Scientist: What surface does this minibinder cover on its target, a GreA/GreB C-terminal domain-containing transcription elongation factor from Bacillota?

The target sequence: MRSRIASRLRVLEELLNTQMEEYFSSPGSEGLAYSVRPHLRRYVEVAGQLLERMGGPDGDPVDDVVFMDVPVTLVDETDGTEEVYTVVLPEEGDPAKGHISCLSPLGLALLLKRVNDRVVIDAPGGRFTYRIAAVGSLAASE

The starting binder: MTELQEQRMENIVDFLLKLAEENPDKTFEEVEKLMNGNYGQIGATAVYLKAIEVAEEKWKAQQ

Folding the sequences together gives this model.
């Protein structure tokens, strides 16, 4: 888990420096794009610090933290449905697999959250309130 | 689907069709990728996938 998360942080950092310009140039994302880039750079920094501390004597557990590529079980508090999502790179979005772009309002809101945190999203389908019920292997169970 | 899920589906359909109208140089597949990349999946998987299917059918009927 640590090695995989660290590998993806390096990929995301490279994307932020070289490829994300195309997404931020889109007229439909202009307002969101302004907040997306600094949020994702903060994710890279904070997630990197959390992983570094896991290797040291003072490391906090991160088993309940949402990182990219880690399956997350969400409960929609409006209707009680459960869904499993994985935050991925923008080009890797795949709704049939529950893979959601890190550029999306939900994807951004989930990163660095912990089990039992709530996220509120205003989105095209309406307002959604989710609770994070599980992170990791329990969320990935088939 | 519940009444809430149906309303959510219809809202997503309307958003996708508007997005397609705003991007006349794109195919519906390209519009769907834009939706997935910039806004992501919203709501239950089945509702979201149905919304994409319905929006594509309506878009094709308008072409």
């Amino acid at each position: 888990m640590r090695s995989r998360i660290a590998s993806r942080l390096r990929v995301l950092e490279e994307l932020l420096n070289t490829q994300m310009e195309e997404y931020f140039s889109s007229p439909g994302s202009e307002g969101l794009a302004y907040s997306v880039r600094p949020h994702l750079r903060r994710y890279v920094e904070v997630a990197g610090q959390l992983l570094e501390r896991m290797g040291g004597p003072d490391g906090d557990p991160v088993d309940d933290v949402v990182f990219m590529d880690v399956p997350v079980t969400l409960v929609d508090e409006t209707d009680g449905t459960e869904e499993v999502y994985t935050v991925v790179l923008p080009e890797e979005g795949d709704p049939a697999k529950g893979h959601i772009s890190c550029l999306s309002p939900l994807g951004l809101a989930l990163l660095l959250k912990r089990v039992n945190d709530r996220v509120v999203i205003d989105a095209p389908g309406g307002r959604f309130t989710y609770r994070i019920a599980a992170v990791g292997s329990l969320a990935a169970s088939e | 689907m519940t009444e809430l899920q149906e309303q959510r589906m219809e809202n997503i359909v309307d958003f996708l069709l508007k997005l397609a109208e705003e991007n006349p140089d794109k195919t519906f597949e390209e519009v769907e990728k834009l939706m997935n990349g910039n806004y992501g999946q919203i709501g239950a998987t089945a509702v979201y996938l149905k919304a994409i299917e319905v929006a594509e059918e309506k878009w094709k009927a308008q072409q």

Colleague: It covers nonpolar patches around target Pro95 and Pro124, the aromatic Tyr85, Phe128 and Tyr130, and the acidic Asp76, Asp79 and Glu83. All structures and outcomes here come from comparing computationally predicted interfaces, not from measurement.

Scientist: What happens with the binder replacement G37Y?

Colleague: Gly37, in helix 2, hydrogen-bonds through its backbone to target Ser101. Predicted affinity holds steady, so glycine stays. Tyrosine keeps that bond and reaches target Tyr23 and Pro90, suggesting that the backbone matters more here than the side chain.

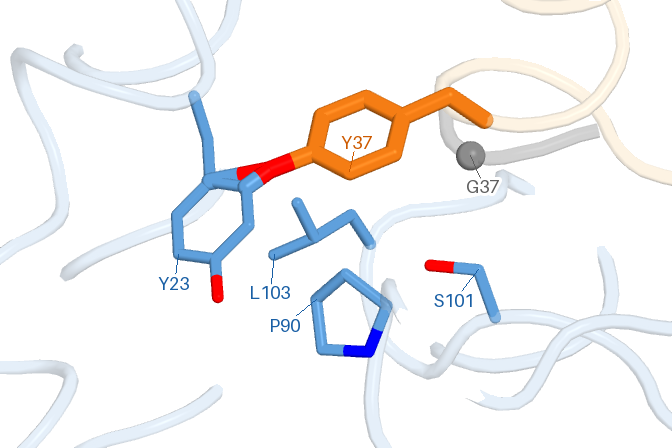
G37Y near target Tyr23, Pro90 and Ser101, with the old side chain gray, the new one orange and target residues blue. These views use one predicted model apiece and draw its polar contacts as dashes; the text counts only contacts that most of the models share.

Scientist: What about L49A, in helix 3?

Colleague: Leu49 rests against target Pro95 and Ala96. Alanine is expected to hurt and is dropped. The binder can no longer be placed reliably, perhaps because a methyl group covers too little of this nonpolar patch.

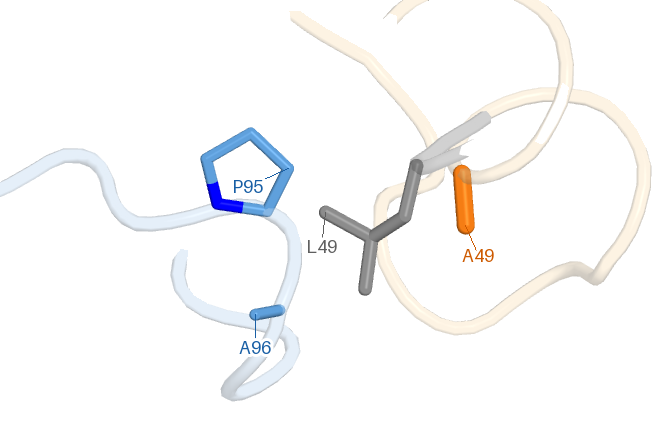
L49A near target Pro95 and Ala96.

Scientist: And L49F, replacing the same leucine?

Colleague: It is computed to be neutral, and leucine remains. Phenylalanine also touches target Pro95 and Ala96, so either large hydrophobic side chain seems sufficient.

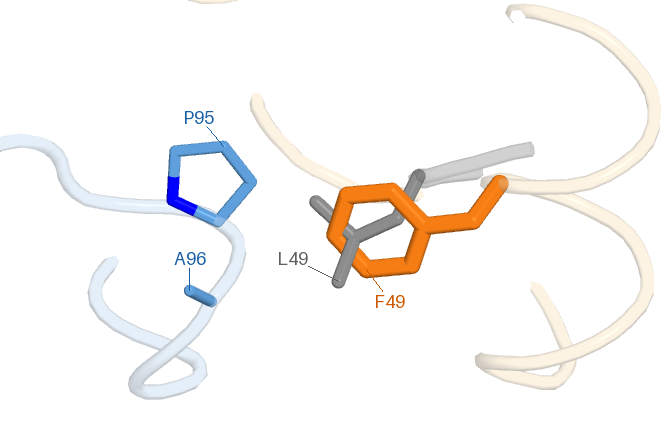
L49F near target Pro95 and Ala96.

Scientist: How does G43Y fare?

Colleague: Gly43, in the loop between helices 2 and 3, makes backbone hydrogen bonds to target Tyr85 and Tyr130. The variant underperforms in silico and is set aside. No dependable binding arrangement emerges, possibly because a ring cannot fit where the backbone approaches so closely.

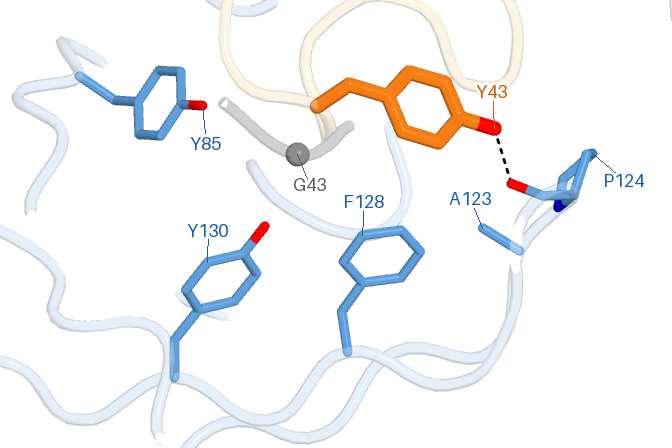
G43Y near target Tyr85, Phe128 and Tyr130.

Scientist: Next door, what does I42Q do?

Colleague: Ile42 lies against target Ala123, Pro124 and Phe128. Predicted affinity rises, making this the working design. Glutamine keeps those contacts and hydrogen-bonds to the backbone of target Gly125. Binder Arg8 also bonds to the backbone of target Arg127, and binder Leu34 meets target Ser26. The benefit may come from these additions or from removing a branched side chain from the loop.

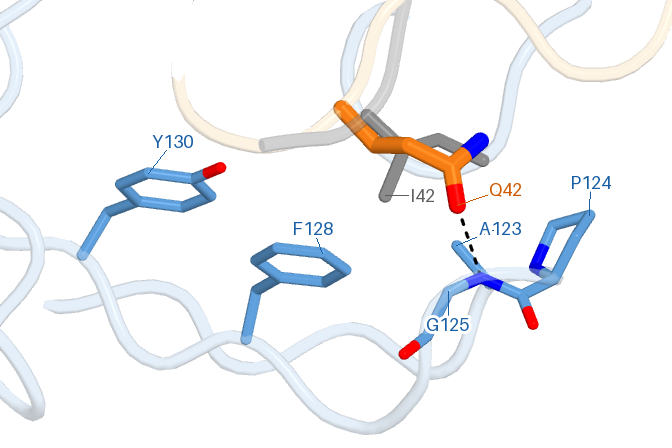
I42Q near target Ala123, Pro124, Gly125 and Phe128.

Scientist: What follows from L34F?

Colleague: Leu34, in helix 2, now touches target Ser26. This step leaves predicted affinity about the same, so leucine stays. Phenylalanine meets target Pro27 instead, while binder Gln42 loses target Pro124, which looks like an even trade.

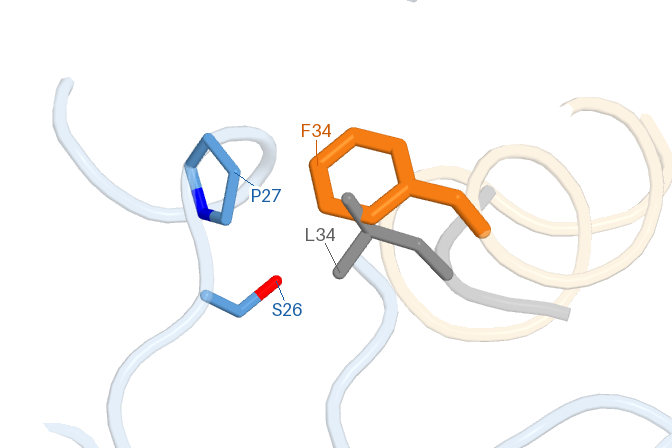
L34F near target Ser26 and Pro27.

Scientist: And N38I, in the same helix?

Colleague: Asn38 hydrogen-bonds to the backbone of target Tyr23 and touches target Phe24 and Leu32. Isoleucine is computed to be favorable and joins the working design. It retains only the Phe24 contact, and binder Arg8 loses its bond to target Arg127. The contacts alone don't explain the gain, though a hydrophobic side chain may suit these nonpolar neighbors better than an amide, which is costly to strip of water.

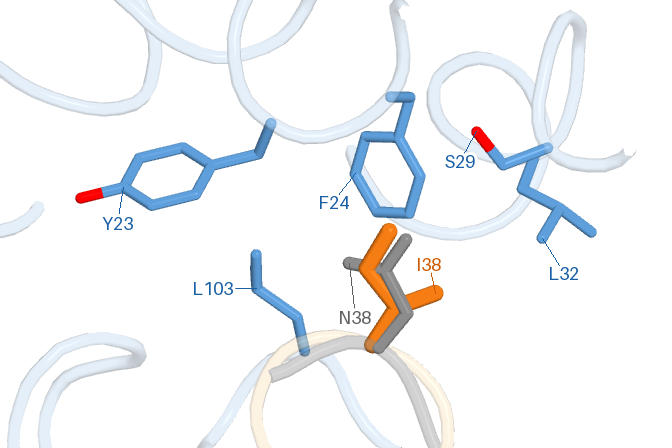
N38I near target Tyr23, Phe24 and Leu32.

Scientist: Back in the loop, what about Q42G?

Colleague: Gln42 touches target Ala123, Pro124 and Phe128 and bonds to target Gly125. Glycine outperforms it in silico and is carried forward. It only grazes the target, but binder Ile12 gains target Pro124, and binder Ile38 gains target Tyr23 and Leu103. The glutamine's bond is evidently dispensable. Going from isoleucine to glutamine to glycine may progressively free the loop and let the helices settle.

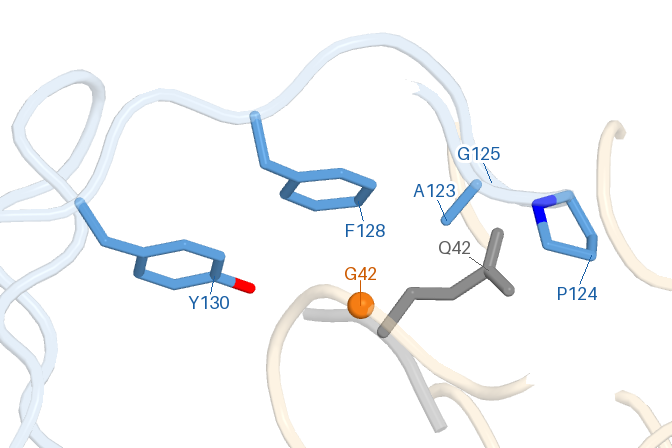
Q42G near target Ala123, Pro124, Gly125 and Phe128.

Scientist: What does Q41K change?

Colleague: Gln41, also in that loop, leans on target Tyr85. Lysine makes no appreciable difference in silico and is not kept. It adds a salt bridge to target Glu83, a hydrogen bond to Tyr85 and contact with target Pro95. The cost of desolvating and immobilizing lysine may cancel those gains.

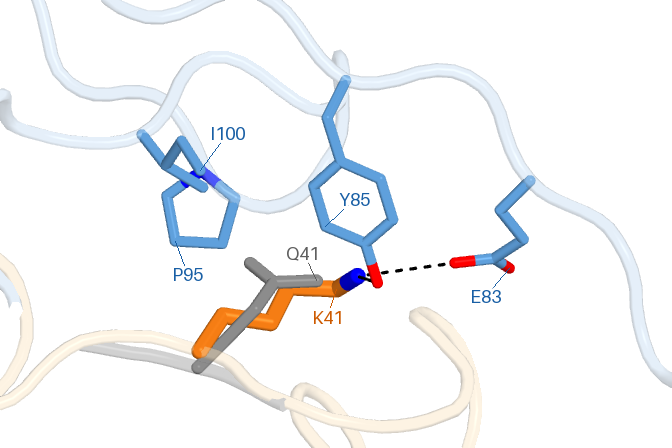
Q41K near target Glu83, Tyr85 and Pro95.

Scientist: How about M35Y?

Colleague: Met35, in helix 2, sits against target Pro124. Predicted affinity falls sharply, so methionine stays. Tyrosine still touches that proline, but binder Ile12 no longer does. A rigid ring probably disrupts a fit that flexible methionine allows.

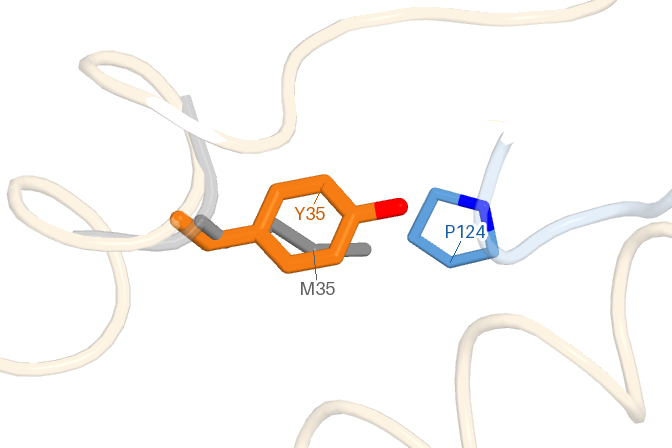
M35Y near target Pro124.

Scientist: In helix 1, what happens with N11I?

Colleague: Asn11 touches target Gly125 and hydrogen-bonds to its backbone. The replacement is computed to be unfavorable and is discarded. Isoleucine keeps the contact but cannot make the bond, and binder Leu4, Arg8 and Ile12 lose target Thr78, Asp79 and Pro124, respectively. The amide may help position the whole helix.

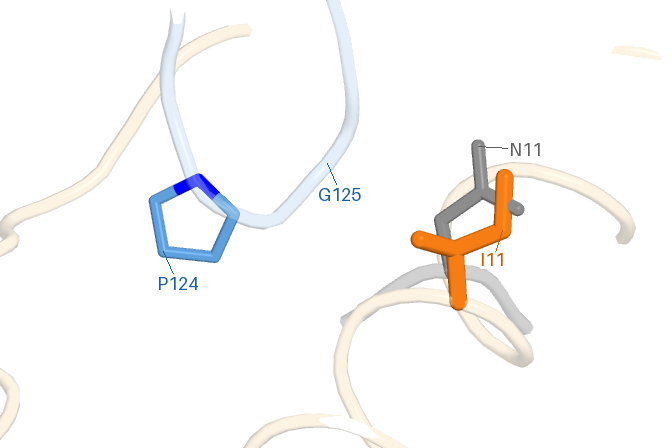
N11I near target Pro124 and Gly125.

Scientist: And T45Y, in helix 3?

Colleague: Thr45 hydrogen-bonds to target Glu83. Tyrosine is expected to hurt greatly, so threonine remains. The ring touches target Glu83, Tyr85 and Gly98 and bonds to the backbone of target Val84, but the Glu83 bond disappears and binder Ile38 loses target Leu103. Its bulk may shift the binder despite the added contacts.

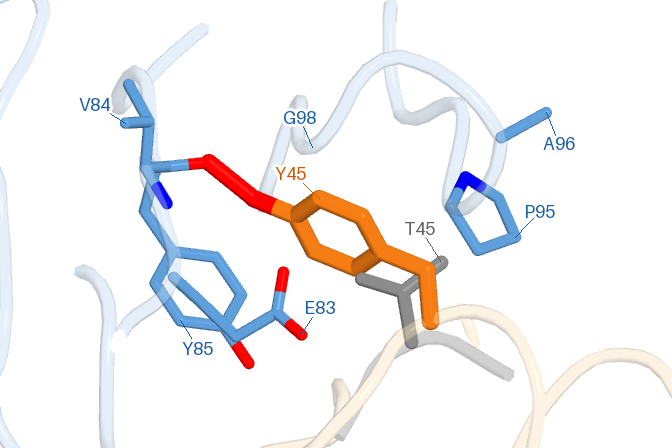
T45Y near target Glu83, Val84, Tyr85 and Gly98.

Scientist: What does R8E do?

Colleague: Arg8, in helix 1, forms salt bridges with target Asp76 and Asp79 and lies against target Phe128. This step underperforms in silico, and arginine is retained. Glutamate keeps the Phe128 contact but loses the bridges, and the aspartates likely repel it.

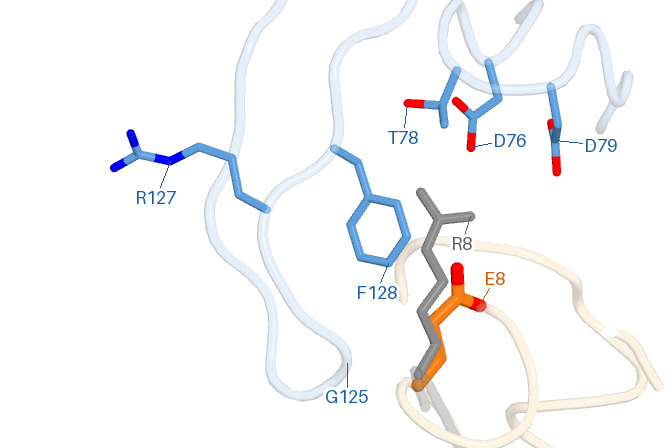
R8E near target Asp76, Asp79 and Phe128.

Scientist: What about G37N?

Colleague: Gly37 still has its backbone bond to target Ser101. Predicted affinity is essentially unchanged, and the working design keeps glycine. Like tyrosine, asparagine preserves the bond and reaches target Tyr23 and Pro90, again suggesting a backbone role.

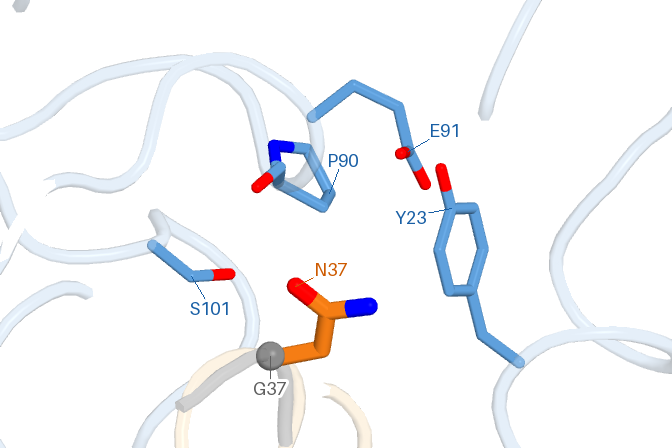
G37N near target Tyr23, Pro90 and Ser101.

Scientist: How does N23L fare?

Colleague: Asn23, in the loop after helix 1, only brushes target Ser26 and Pro27. Leucine is computed to be strongly unfavorable and is dropped. It contacts Pro27, while binder Leu34 loses Ser26. That hardly explains so large an effect, though asparagine may support a loop shape that leucine adopts poorly.

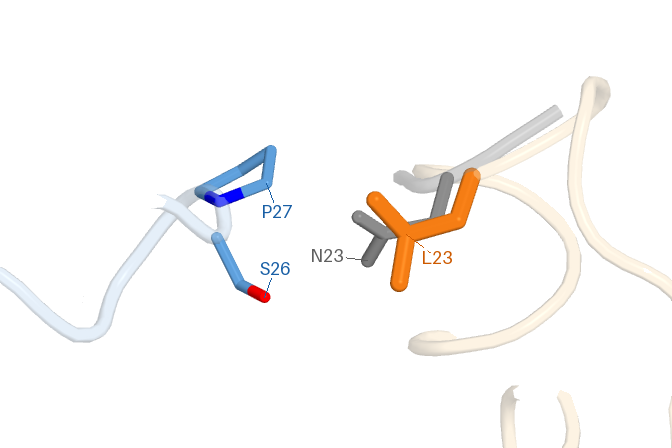
N23L near target Ser26 and Pro27.

Scientist: And F15M?

Colleague: Phe15, in helix 1, rests on target Pro124. With methionine, predicted affinity falls, so phenylalanine stays. The proline contact survives, but binder Ile38 loses target Leu103. An aromatic face probably matches the proline ring better than a flexible chain does.

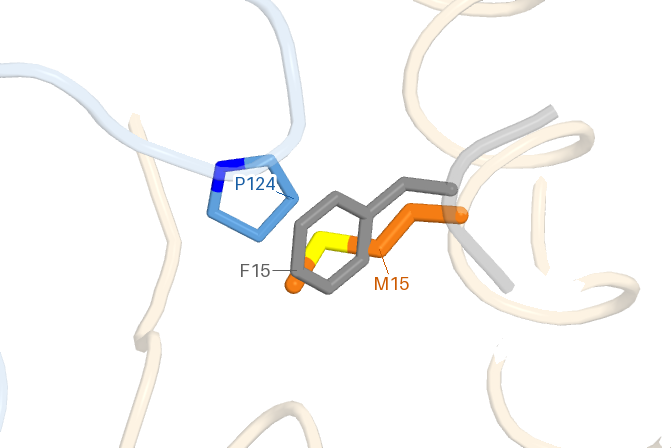
F15M near target Pro124.

Scientist: Which design comes out best overall?

Colleague: The one carrying N38I+I42G, with position 42 reached by way of glutamine. It far outperforms the start in silico, and its interface is predicted with confidence.

Its sequence: MTELQEQRMENIVDFLLKLAEENPDKTFEEVEKLMNGIYGQGGATAVYLKAIEVAEEKWKAQQ

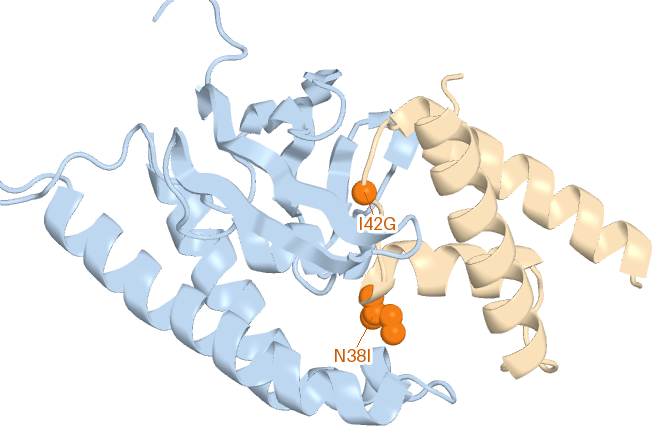
The final complex, with the target pale blue, the binder pale orange and the changed residues of N38I+I42G as orange spheres.

Scientist: So what does this target want from a binder?

Colleague: The predictions favor a close nonpolar fit around target Pro124, supplied by binder Ile12, aromatic Phe15, flexible Met35 and Tyr39. They also favor hydrophobic Ile38 against target Tyr23, Phe24 and Leu103, and leucine or phenylalanine at binder position 49, beside target Pro95 and Ala96.

The preferred polar anchors are binder Arg8 facing target Asp76 and Asp79, Asn11 bonding to target Gly125, and compact Thr45 bonding to target Glu83. The binder loop does best with glycine at 42 and 43, the latter's backbone meeting target Tyr85 and Tyr130. Binder positions 34, 37 and 41 tolerate the replacements tried, without predicted gain from the extra contacts.

In the binder, the predictions argue against tyrosine at 35, 43 or 45, negative charge at 8, alanine at 49, losing the ring at 15, and hydrophobic replacements for Asn11 or Asn23.